The target is a bacteriophage Gp15 family protein from Oscillospiraceae.

Target sequence: MIGALPKALTVNGKIYSIYSDYRVALLIFSMCNDDTLNDKAKTYGCIQLLYKHHDQIPNSDLYEAAEQAKWFLDGGDMPKSKRQPKPLINWDQDEGIIFPALNKVAGKEIREIDYMHWWTVLGLFNEIGEGLYSNVINIRYKLAHNKKLSKGEQDFYRNNKELIDIKVKLTAEEQDELDFINNLL

Starting nanobody, numbered sequentially along the chain: QVQLVESGGGLVQAGGSLRLSCAASGRISSNYAIGWFRQAPGKEREIVGAILLLIDRTYYADSVRGRVTISRDYAQNTVYLQMNSLKPEDTAVYYCAATRQYLILIRMQNGEADYWGQGTQVTVSS

A model of the two together, with the target as the first chain:
Amino acid sequence: MIGALPKALTVNGKIYSIYSDYRVALLIFSMCNDDTLNDKAKTYGCIQLLYKHHDQIPNSDLYEAAEQAKWFLDGGDMPKSKRQPKPLINWDQDEGIIFPALNKVAGKEIREIDYMHWWTVLGLFNEIGEGLYSNVINIRYKLAHNKKLSKGEQDFYRNNKELIDIKVKLTAEEQDELDFINNLL
Amino acid sequence: QVQLVESGGGLVQAGGSLRLSCAASGRISSNYAIGWFRQAPGKEREIVGAILLLIDRTYYADSVRGRVTISRDYAQNTVYLQMNSLKPEDTAVYYCAATRQYLILIRMQNGEADYWGQGTQVTVSS
């Protein structure tokens, strides 16, 4: 339904309530960045964190539950900006620059609000304009894709290297990608 | 560095109530969950329940469901375990523990955590 902010997901014809507050989505992304967990643990952990009554979901429905969770976390059918690719964001590391940017768009401190739907936060995120956060992401994007930094971007990166360089271990997929590239060299 | 200190243990008659406290000294960020565990003599440590500090979401073991409540006072950086309708089988050393919130369901079910308190004794007499 256009304009709806879902608080439940349908899994094989059954309706399950979810924790739709953005903080739960951020916890799930933090888990996804933890390379001590394999993909099955991350998938099950995602279901346990998102669904209010996850213990009521039959094992035969867990695949569909995970697919619905992914749909919700990805923003459903909402149009997505191409300027800020997901693999370049680390919510744990970037908290100090992300929330000021979101608060500027929202006009208030969103962390002081008891509830804000995840899709509402995604909407604020997509409207982030020029600022510290967008500069960090732009430089990360250019470095990841071997693109030239301007002189100003080189100076910014040099002065902010600790902030810009991601300090999280690679996921299994990211490590497989690196291993493939390294084997070609 | 995080230090956790339990208090509120003691001797109580069956059917009675106790409130345990877990005070943190040092910074516990909202990225952590606090769990309560117990270990009776000769038994493995088992989870009692936990709270995710970011969203105040609680979990309880089946053996205590309906008889315990976890709450917190974020002004005093303290998590409480309220236990009611106590039974002699609730006699144990009770520990509070902390770990990253997304690990709560994975690690605390396995008795694992990043930080542990020293424990407080609860004894329930017949």

All structures and effects on binding described here come from computation rather than measurement.

In the first round, Q101I+Y102V makes for a worse predicted binder than the starting design. In the binder's CDR3, Gln101 lies against the target's Leu27, while Tyr102 covers the target's Ser30, Met31, Asp34 and Leu37 and hydrogen-bonds to Asp34. The variant cannot be placed reliably. Valine has neither the reach nor the hydroxyl of tyrosine, a plausible cause, although Ile101 may contribute. The starting design is kept.

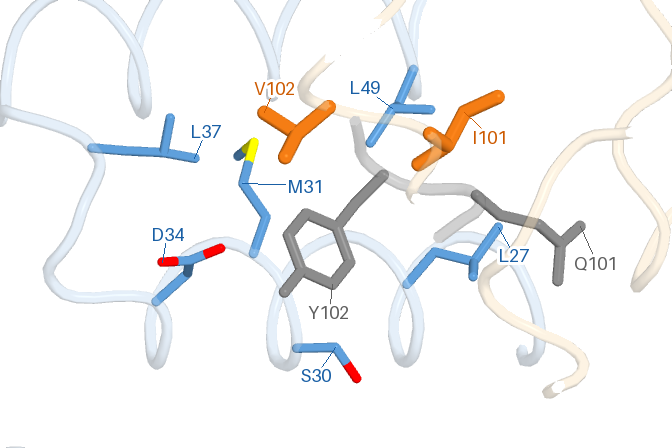
Q101I+Y102V near the target's Leu27, Met31 and Asp34, with old side chains in gray, new ones in orange and target residues in blue. Dashes in these pictures mark polar contacts in a single prediction; a bond that most other predictions lack is treated as absent in the text.

The next round concerns Y59N+L105S, and predicted binding worsens. The binder's Tyr59, in CDR2, has no lasting contact with the target, but its Leu105 rests against the target's Gln48. No dependable complex emerges. Serine probably offers too little nonpolar surface to replace leucine, though Tyr59 could matter indirectly.

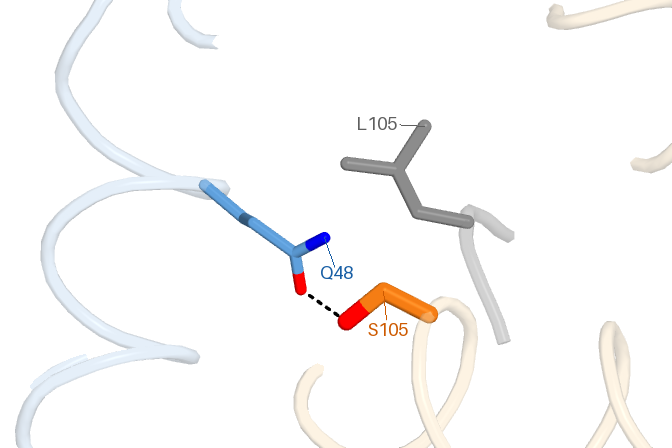
L105S beside the target's Gln48.

Carrying L54Y+R57V, the binder roughly matches the best design so far in predicted binding. The pose moves, and in CDR2 Tyr54 touches the target's Arg23 without the Leu27 contact that leucine had. Val57 still meets the target's Tyr19 but cannot make arginine's hydrogen bonds to the backbone of Gln48 and Leu49. Either those bonds are dispensable or the tyrosine compensates. Neither substitution is kept.

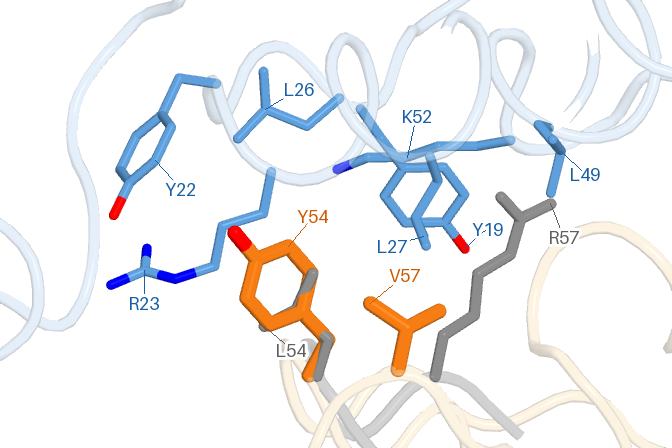
L54Y+R57V near the target's Tyr19, Arg23, Leu27 and Leu49.

Benchmarked against the best design so far, Y59S+R107E ranks lower for predicted binding and has no convincing pose. The binder's Tyr59 makes no steady contact and its Arg107 only grazes the target's Thr36, so direct contacts explain little. The charge reversal or a change in loop support could be responsible.

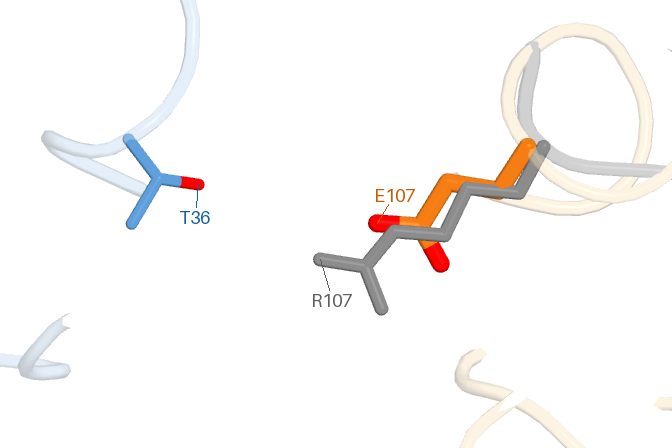
R107E beside the target's Thr36.

Between the best design so far and L52D+R57E, the better predicted binder is the former. In CDR2, Leu52 brushes the target's Leu49, and Arg57 donates hydrogen bonds to the target's backbone. The variant's placement is uncertain. Aspartate is a poor neighbour for leucine, and glutamate cannot donate to backbone carbonyls, so either acid may be unwelcome.

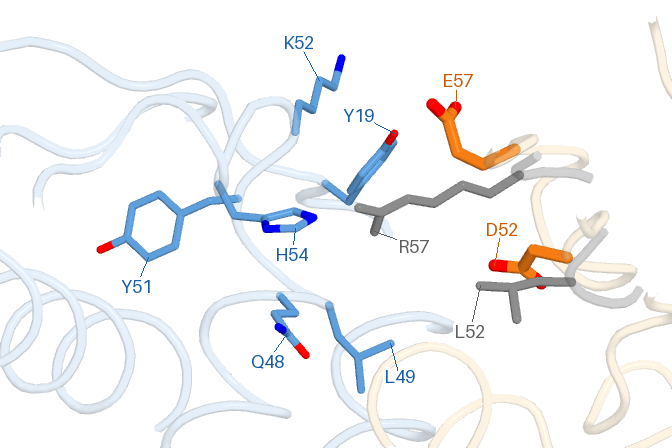
L52D+R57E near the target's Tyr19, Gln48 and Leu49.

Against the target, L52M+L103V leaves predicted binding about unchanged. The binder's flexible Met52 settles against the target's Leu49, which leucine scarcely reached, while the shorter Val103 gives up the target's Leu37. The pose shifts, and the binder's Leu105 also leaves Gln48. Gains and losses may cancel, and the starting design stays.

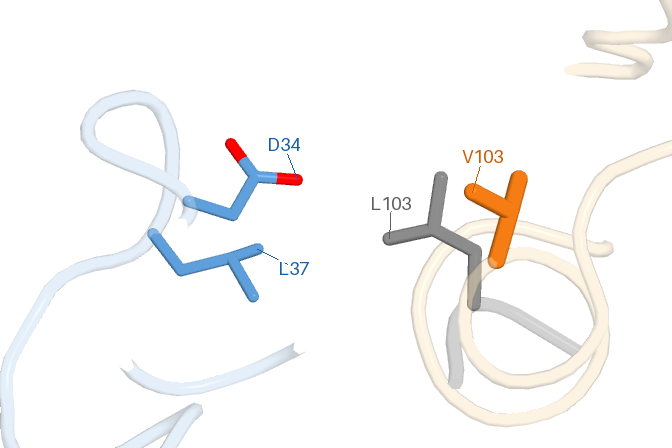
L103V near the target's Asp34 and Leu37.

With I55K+L105Q, binding is predicted to worsen. The binder's Ile55 lies against Arg23 and Val24 on a target helix, and its Leu105 against Gln48. The variant finds no reliable pose. Both substitutions make a nonpolar contact residue polar, and lysine also brings positive charge toward the target's arginine, so either could account for the decline.

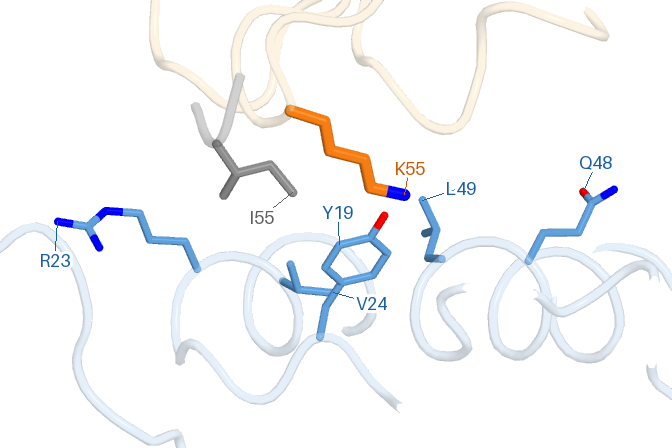
I55K near the target's Arg23 and Val24.

The binder carrying L54A+R57Y is expected to underperform the best design so far, and its position on the target is unresolved. Alanine probably cannot span the target's Arg23 and Leu27 as Leu54 does. Tyr57 also removes the arginine's hydrogen-bonding group, but Val57 was tolerated alongside Tyr54, so that loss alone is an incomplete explanation.

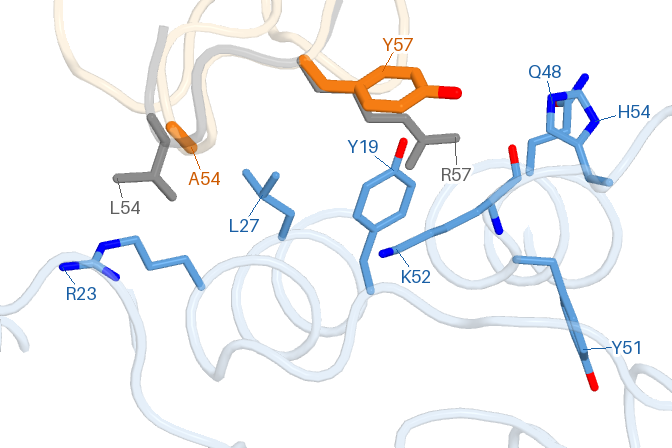
L54A+R57Y near the target's Tyr19, Arg23, Leu27 and Gln48.

Set against the best design so far, Q101E+I106L ranks higher for predicted binding. The binder's Glu101 keeps glutamine's contact with the target's Leu27, with no salt bridge evident. As the pose adjusts, position 106 moves from the target's Leu37 to Gly45. Glycine leaves an open patch on a helix, which leucine, branching farther from its backbone than isoleucine, may fill well. The individual contributions are unknown, and both substitutions are carried forward.

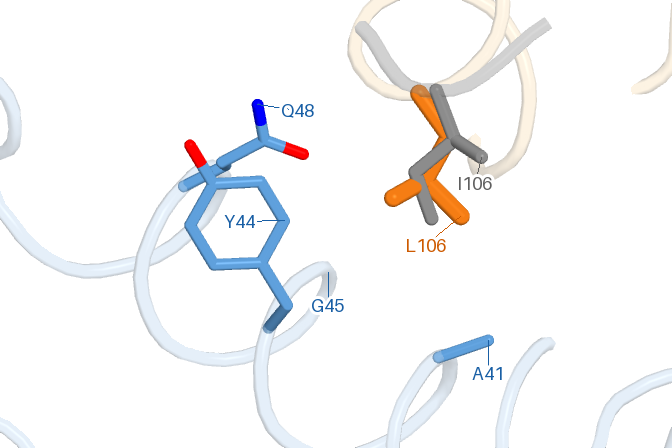
I106L near the target's Ala41, Tyr44, Gly45 and Gln48.

Of S29V+L106R and the new best design so far, the predictions prefer the latter. The binder's position 29, in CDR1, has no steady target contact as either serine or valine. In a shifted pose, Arg106 loses the fit against the target's Gly45 and only skims Leu37 and Ala41. A long, charged side chain seems poorly suited to this nonpolar patch.

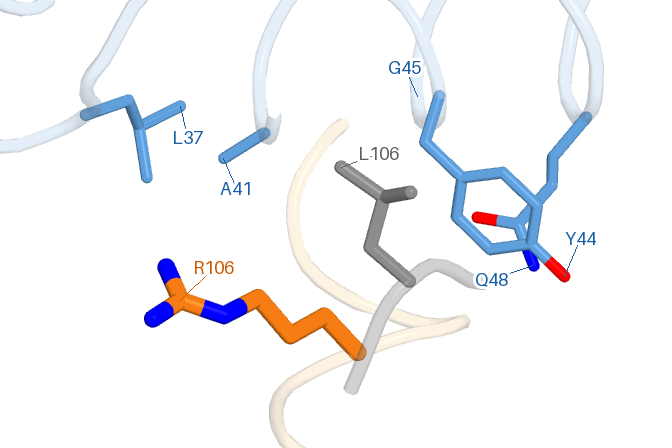
L106R near the target's Leu37, Ala41 and Gly45.

The pair Y102L+L106T makes for a far worse predicted binder, with no trustworthy pose. The binder's Tyr102 by now reaches the target's Leu27 as well as Ser30, Met31, Asp34 and Leu37. Leucine lacks its broad ring and cannot hydrogen-bond to Asp34, while Thr106 is shorter and more polar than the leucine over the target's Gly45. Both CDR3 contacts are probably compromised.

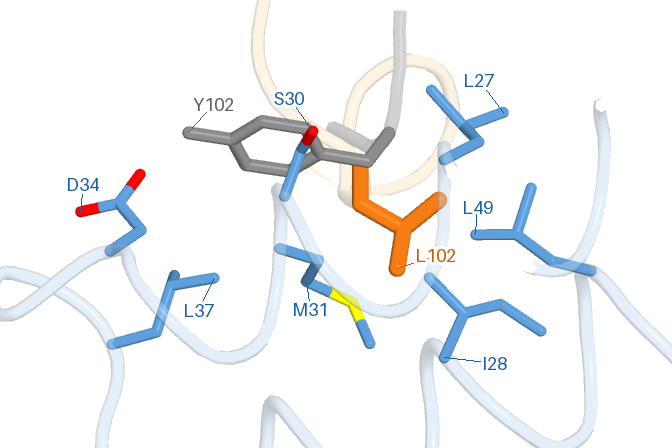
Y102L near the target's Leu27, Ser30, Met31, Asp34 and Leu37.

For R27D+L105S, predicted binding worsens sharply, and no credible complex forms. The binder's Arg27, in CDR1, has no persistent target contact, whereas its Leu105 lies against the target's Gln48. Ser105 has now accompanied a decline with different partners, which points toward a need for leucine's bulk without excluding an effect of the charge reversal.

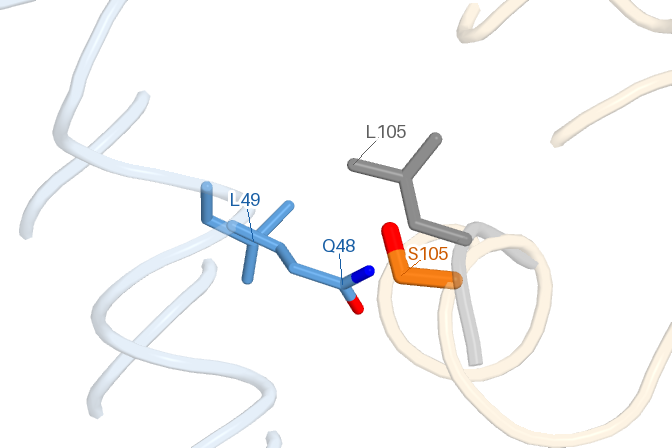
L105S near the target's Gln48 and Leu49.

Carrying S29N+L106I, the binder is predicted to underperform the best design so far. Its position 29 still has no steady contact. The restored Ile106 touches the target's Leu37 and Gly45, the pose moves, and the binder's Tyr102 gains a hydrogen bond to the target's Lys169. These added contacts do not explain the decline. The result is consistent with a preference for Leu106, though Asn29 prevents a clean comparison.

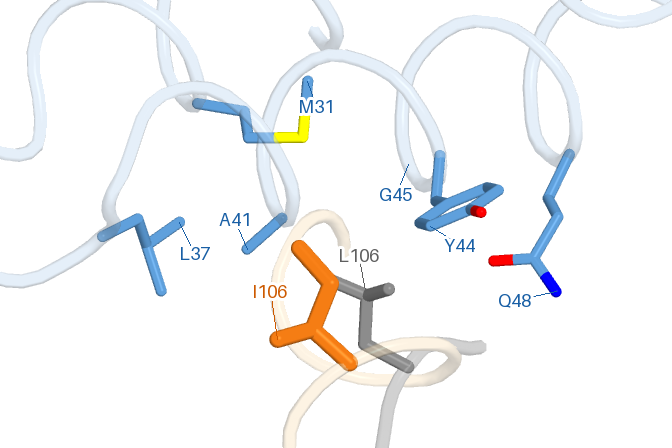
L106I near the target's Leu37, Ala41 and Gly45.

Compared with the best design so far, L54Y+I55V ranks far higher for predicted binding. The binder's Leu54 at this stage contacts only the target's Arg23, and tyrosine keeps that contact, offering a flat ring of the kind that suits arginine. With a shift in pose, Val55 retains Arg23 and Val24 and also reaches the target's Leu27. The smaller side chain may let CDR2 seat closer to the helix. Tyr54 gave no net gain earlier alongside Val57, so its value may depend on context. Both substitutions are carried forward.

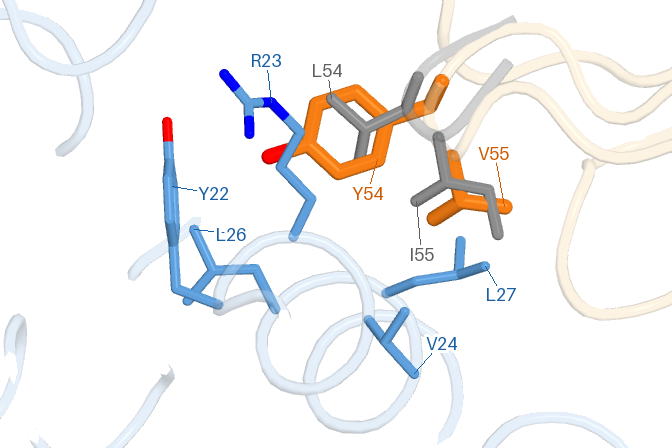
L54Y+I55V near the target's Arg23, Val24 and Leu27.

Between L103D+I104P and this updated best design so far, the latter is by far the better predicted binder. The variant has no well-defined pose. Aspartate puts a charge where the binder's Leu103 met the target's nonpolar Leu37. The binder's Ile104 makes no steady contact, but proline restricts the backbone and could distort CDR3.

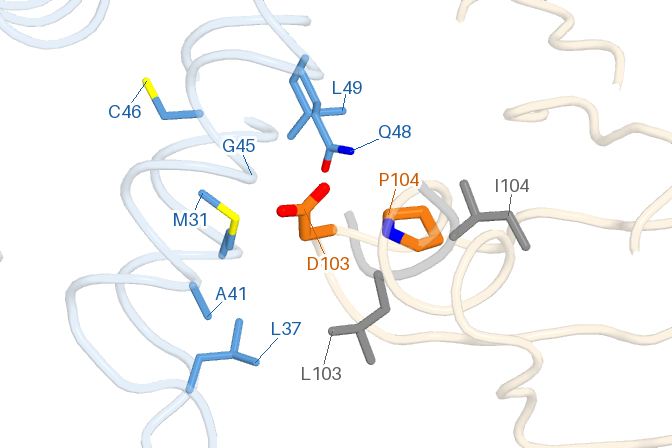
L103D+I104P near the target's Met31, Leu37 and Ala41.

Against the target, I104P+E112N makes for a much worse predicted binder. Neither CDR3 position holds a steady contact before or after, yet the binder's neighbouring Leu105 loses the target's Gln48. Proline at 104 is common to this round and the previous one, suggesting that loop shape matters, although Asn112 cannot be cleared.

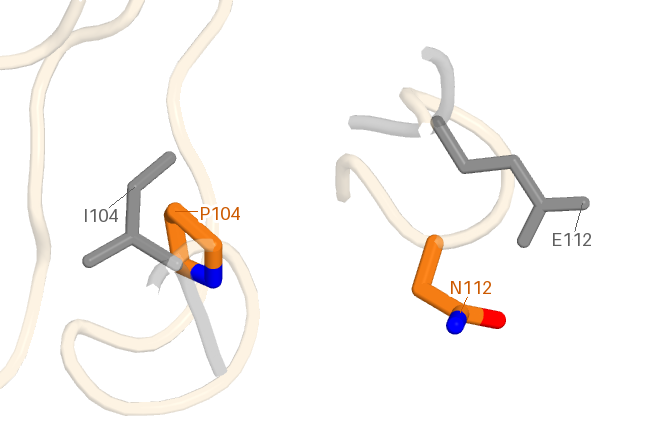
I104P+E112N, with no target residue near enough to be drawn.

With A33I+L52W, predicted binding falls steeply. The binder's Ile33, like alanine, makes no steady contact, while Trp52 presses against the target's Leu49 and the pose changes. The binder's Val55 trades the target's Arg23 and Leu27 for Tyr19, its Arg57 switches its backbone hydrogen bond from Leu49 to Gln48, and its Asn31 gains one to the target's Ser30. The added bulk appears to displace CDR2 from a better seat.

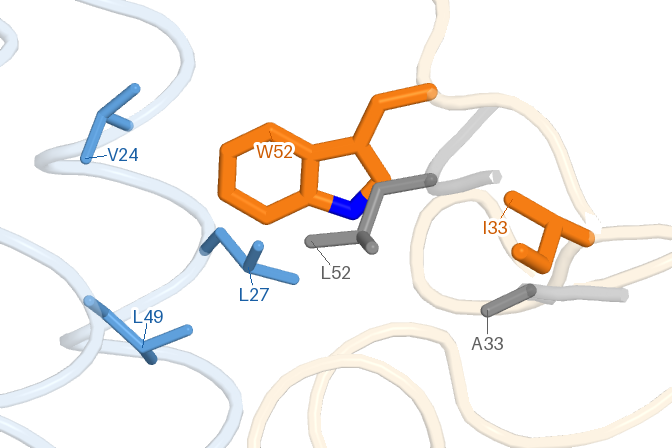
A33I+L52W near the target's Val24, Leu27 and Leu49.

The binder carrying Y54T+Y102W is expected to fall far short of the best design so far. Its Thr54 hardly reaches the target's Arg23. Trp102 keeps the hydrogen bond to Asp34 and most of tyrosine's contacts, but not Leu37. The binder's Val55 loses Leu27 and its Leu103 loses Leu37, while Leu105 gains the target's Leu49 and Leu106 gains Leu37. Those gains evidently do not compensate, and either the small threonine or the larger ring could be the cause.

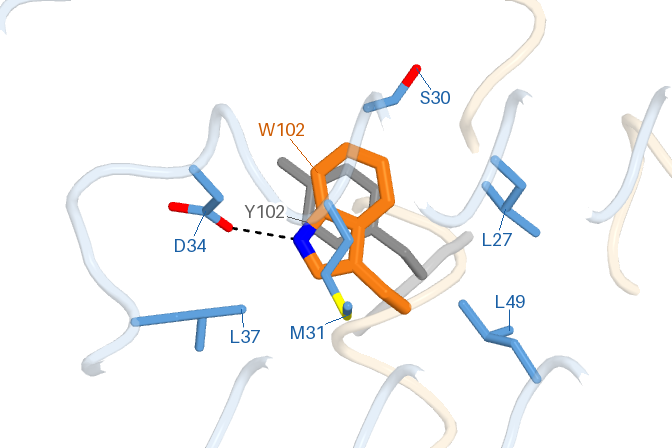
Y102W near the target's Leu27, Ser30, Met31, Asp34 and Leu37.

The best design overall carries L54Y+I55V+Q101E+I106L. It is predicted to bind far better than the starting nanobody, and its modelled interface is moderately confident.

Final sequence: QVQLVESGGGLVQAGGSLRLSCAASGRISSNYAIGWFRQAPGKEREIVGAILLYVDRTYYADSVRGRVTISRDYAQNTVYLQMNSLKPEDTAVYYCAATREYLILLRMQNGEADYWGQGTQVTVSS

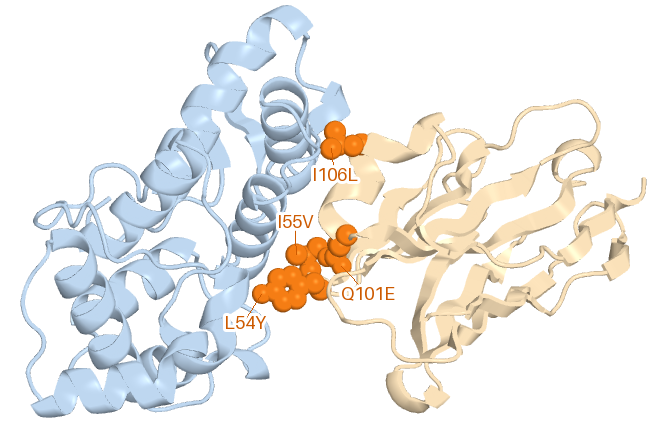
The whole final complex, with the target in pale blue, the binder in pale orange and side chains that differ from the start as orange spheres.

The predictions favor a binder that covers this largely helical surface with closely fitted nonpolar and aromatic side chains from CDR2 and CDR3. Since substitutions came in pairs, preferences at single positions remain inferences. In CDR2, the favored combination is Tyr54 against the target's Arg23 and a compact Val55 against Arg23, Val24 and Leu27. The binder's Arg57 contacts Tyr19 and hydrogen-bonds to the backbone of Leu49, though valine there is tolerated in one pairing.

In CDR3, the predictions favor Tyr102, whose ring spans the target's surface from Leu27 to Leu37 while it hydrogen-bonds to Asp34. Beside it, the binder's Glu101 lies against Leu27, with no demonstrated role for its charge. Leucines at 103, 105 and 106 complete the interface, meeting the target's Leu37, its Gln48, and its Tyr44 and Gly45, respectively.

The variants predicted to bind worse suggest avoiding small residues at binder position 54, replacements for Tyr102, polar or charged residues at 55, 103, 105 and 106, and acids at 52 and 57. Proline at 104 and combined bulk at 33 and 52 also look unfavorable. An added contact is no guarantee of better predicted binding, particularly when it comes at the cost of the existing fit of either loop.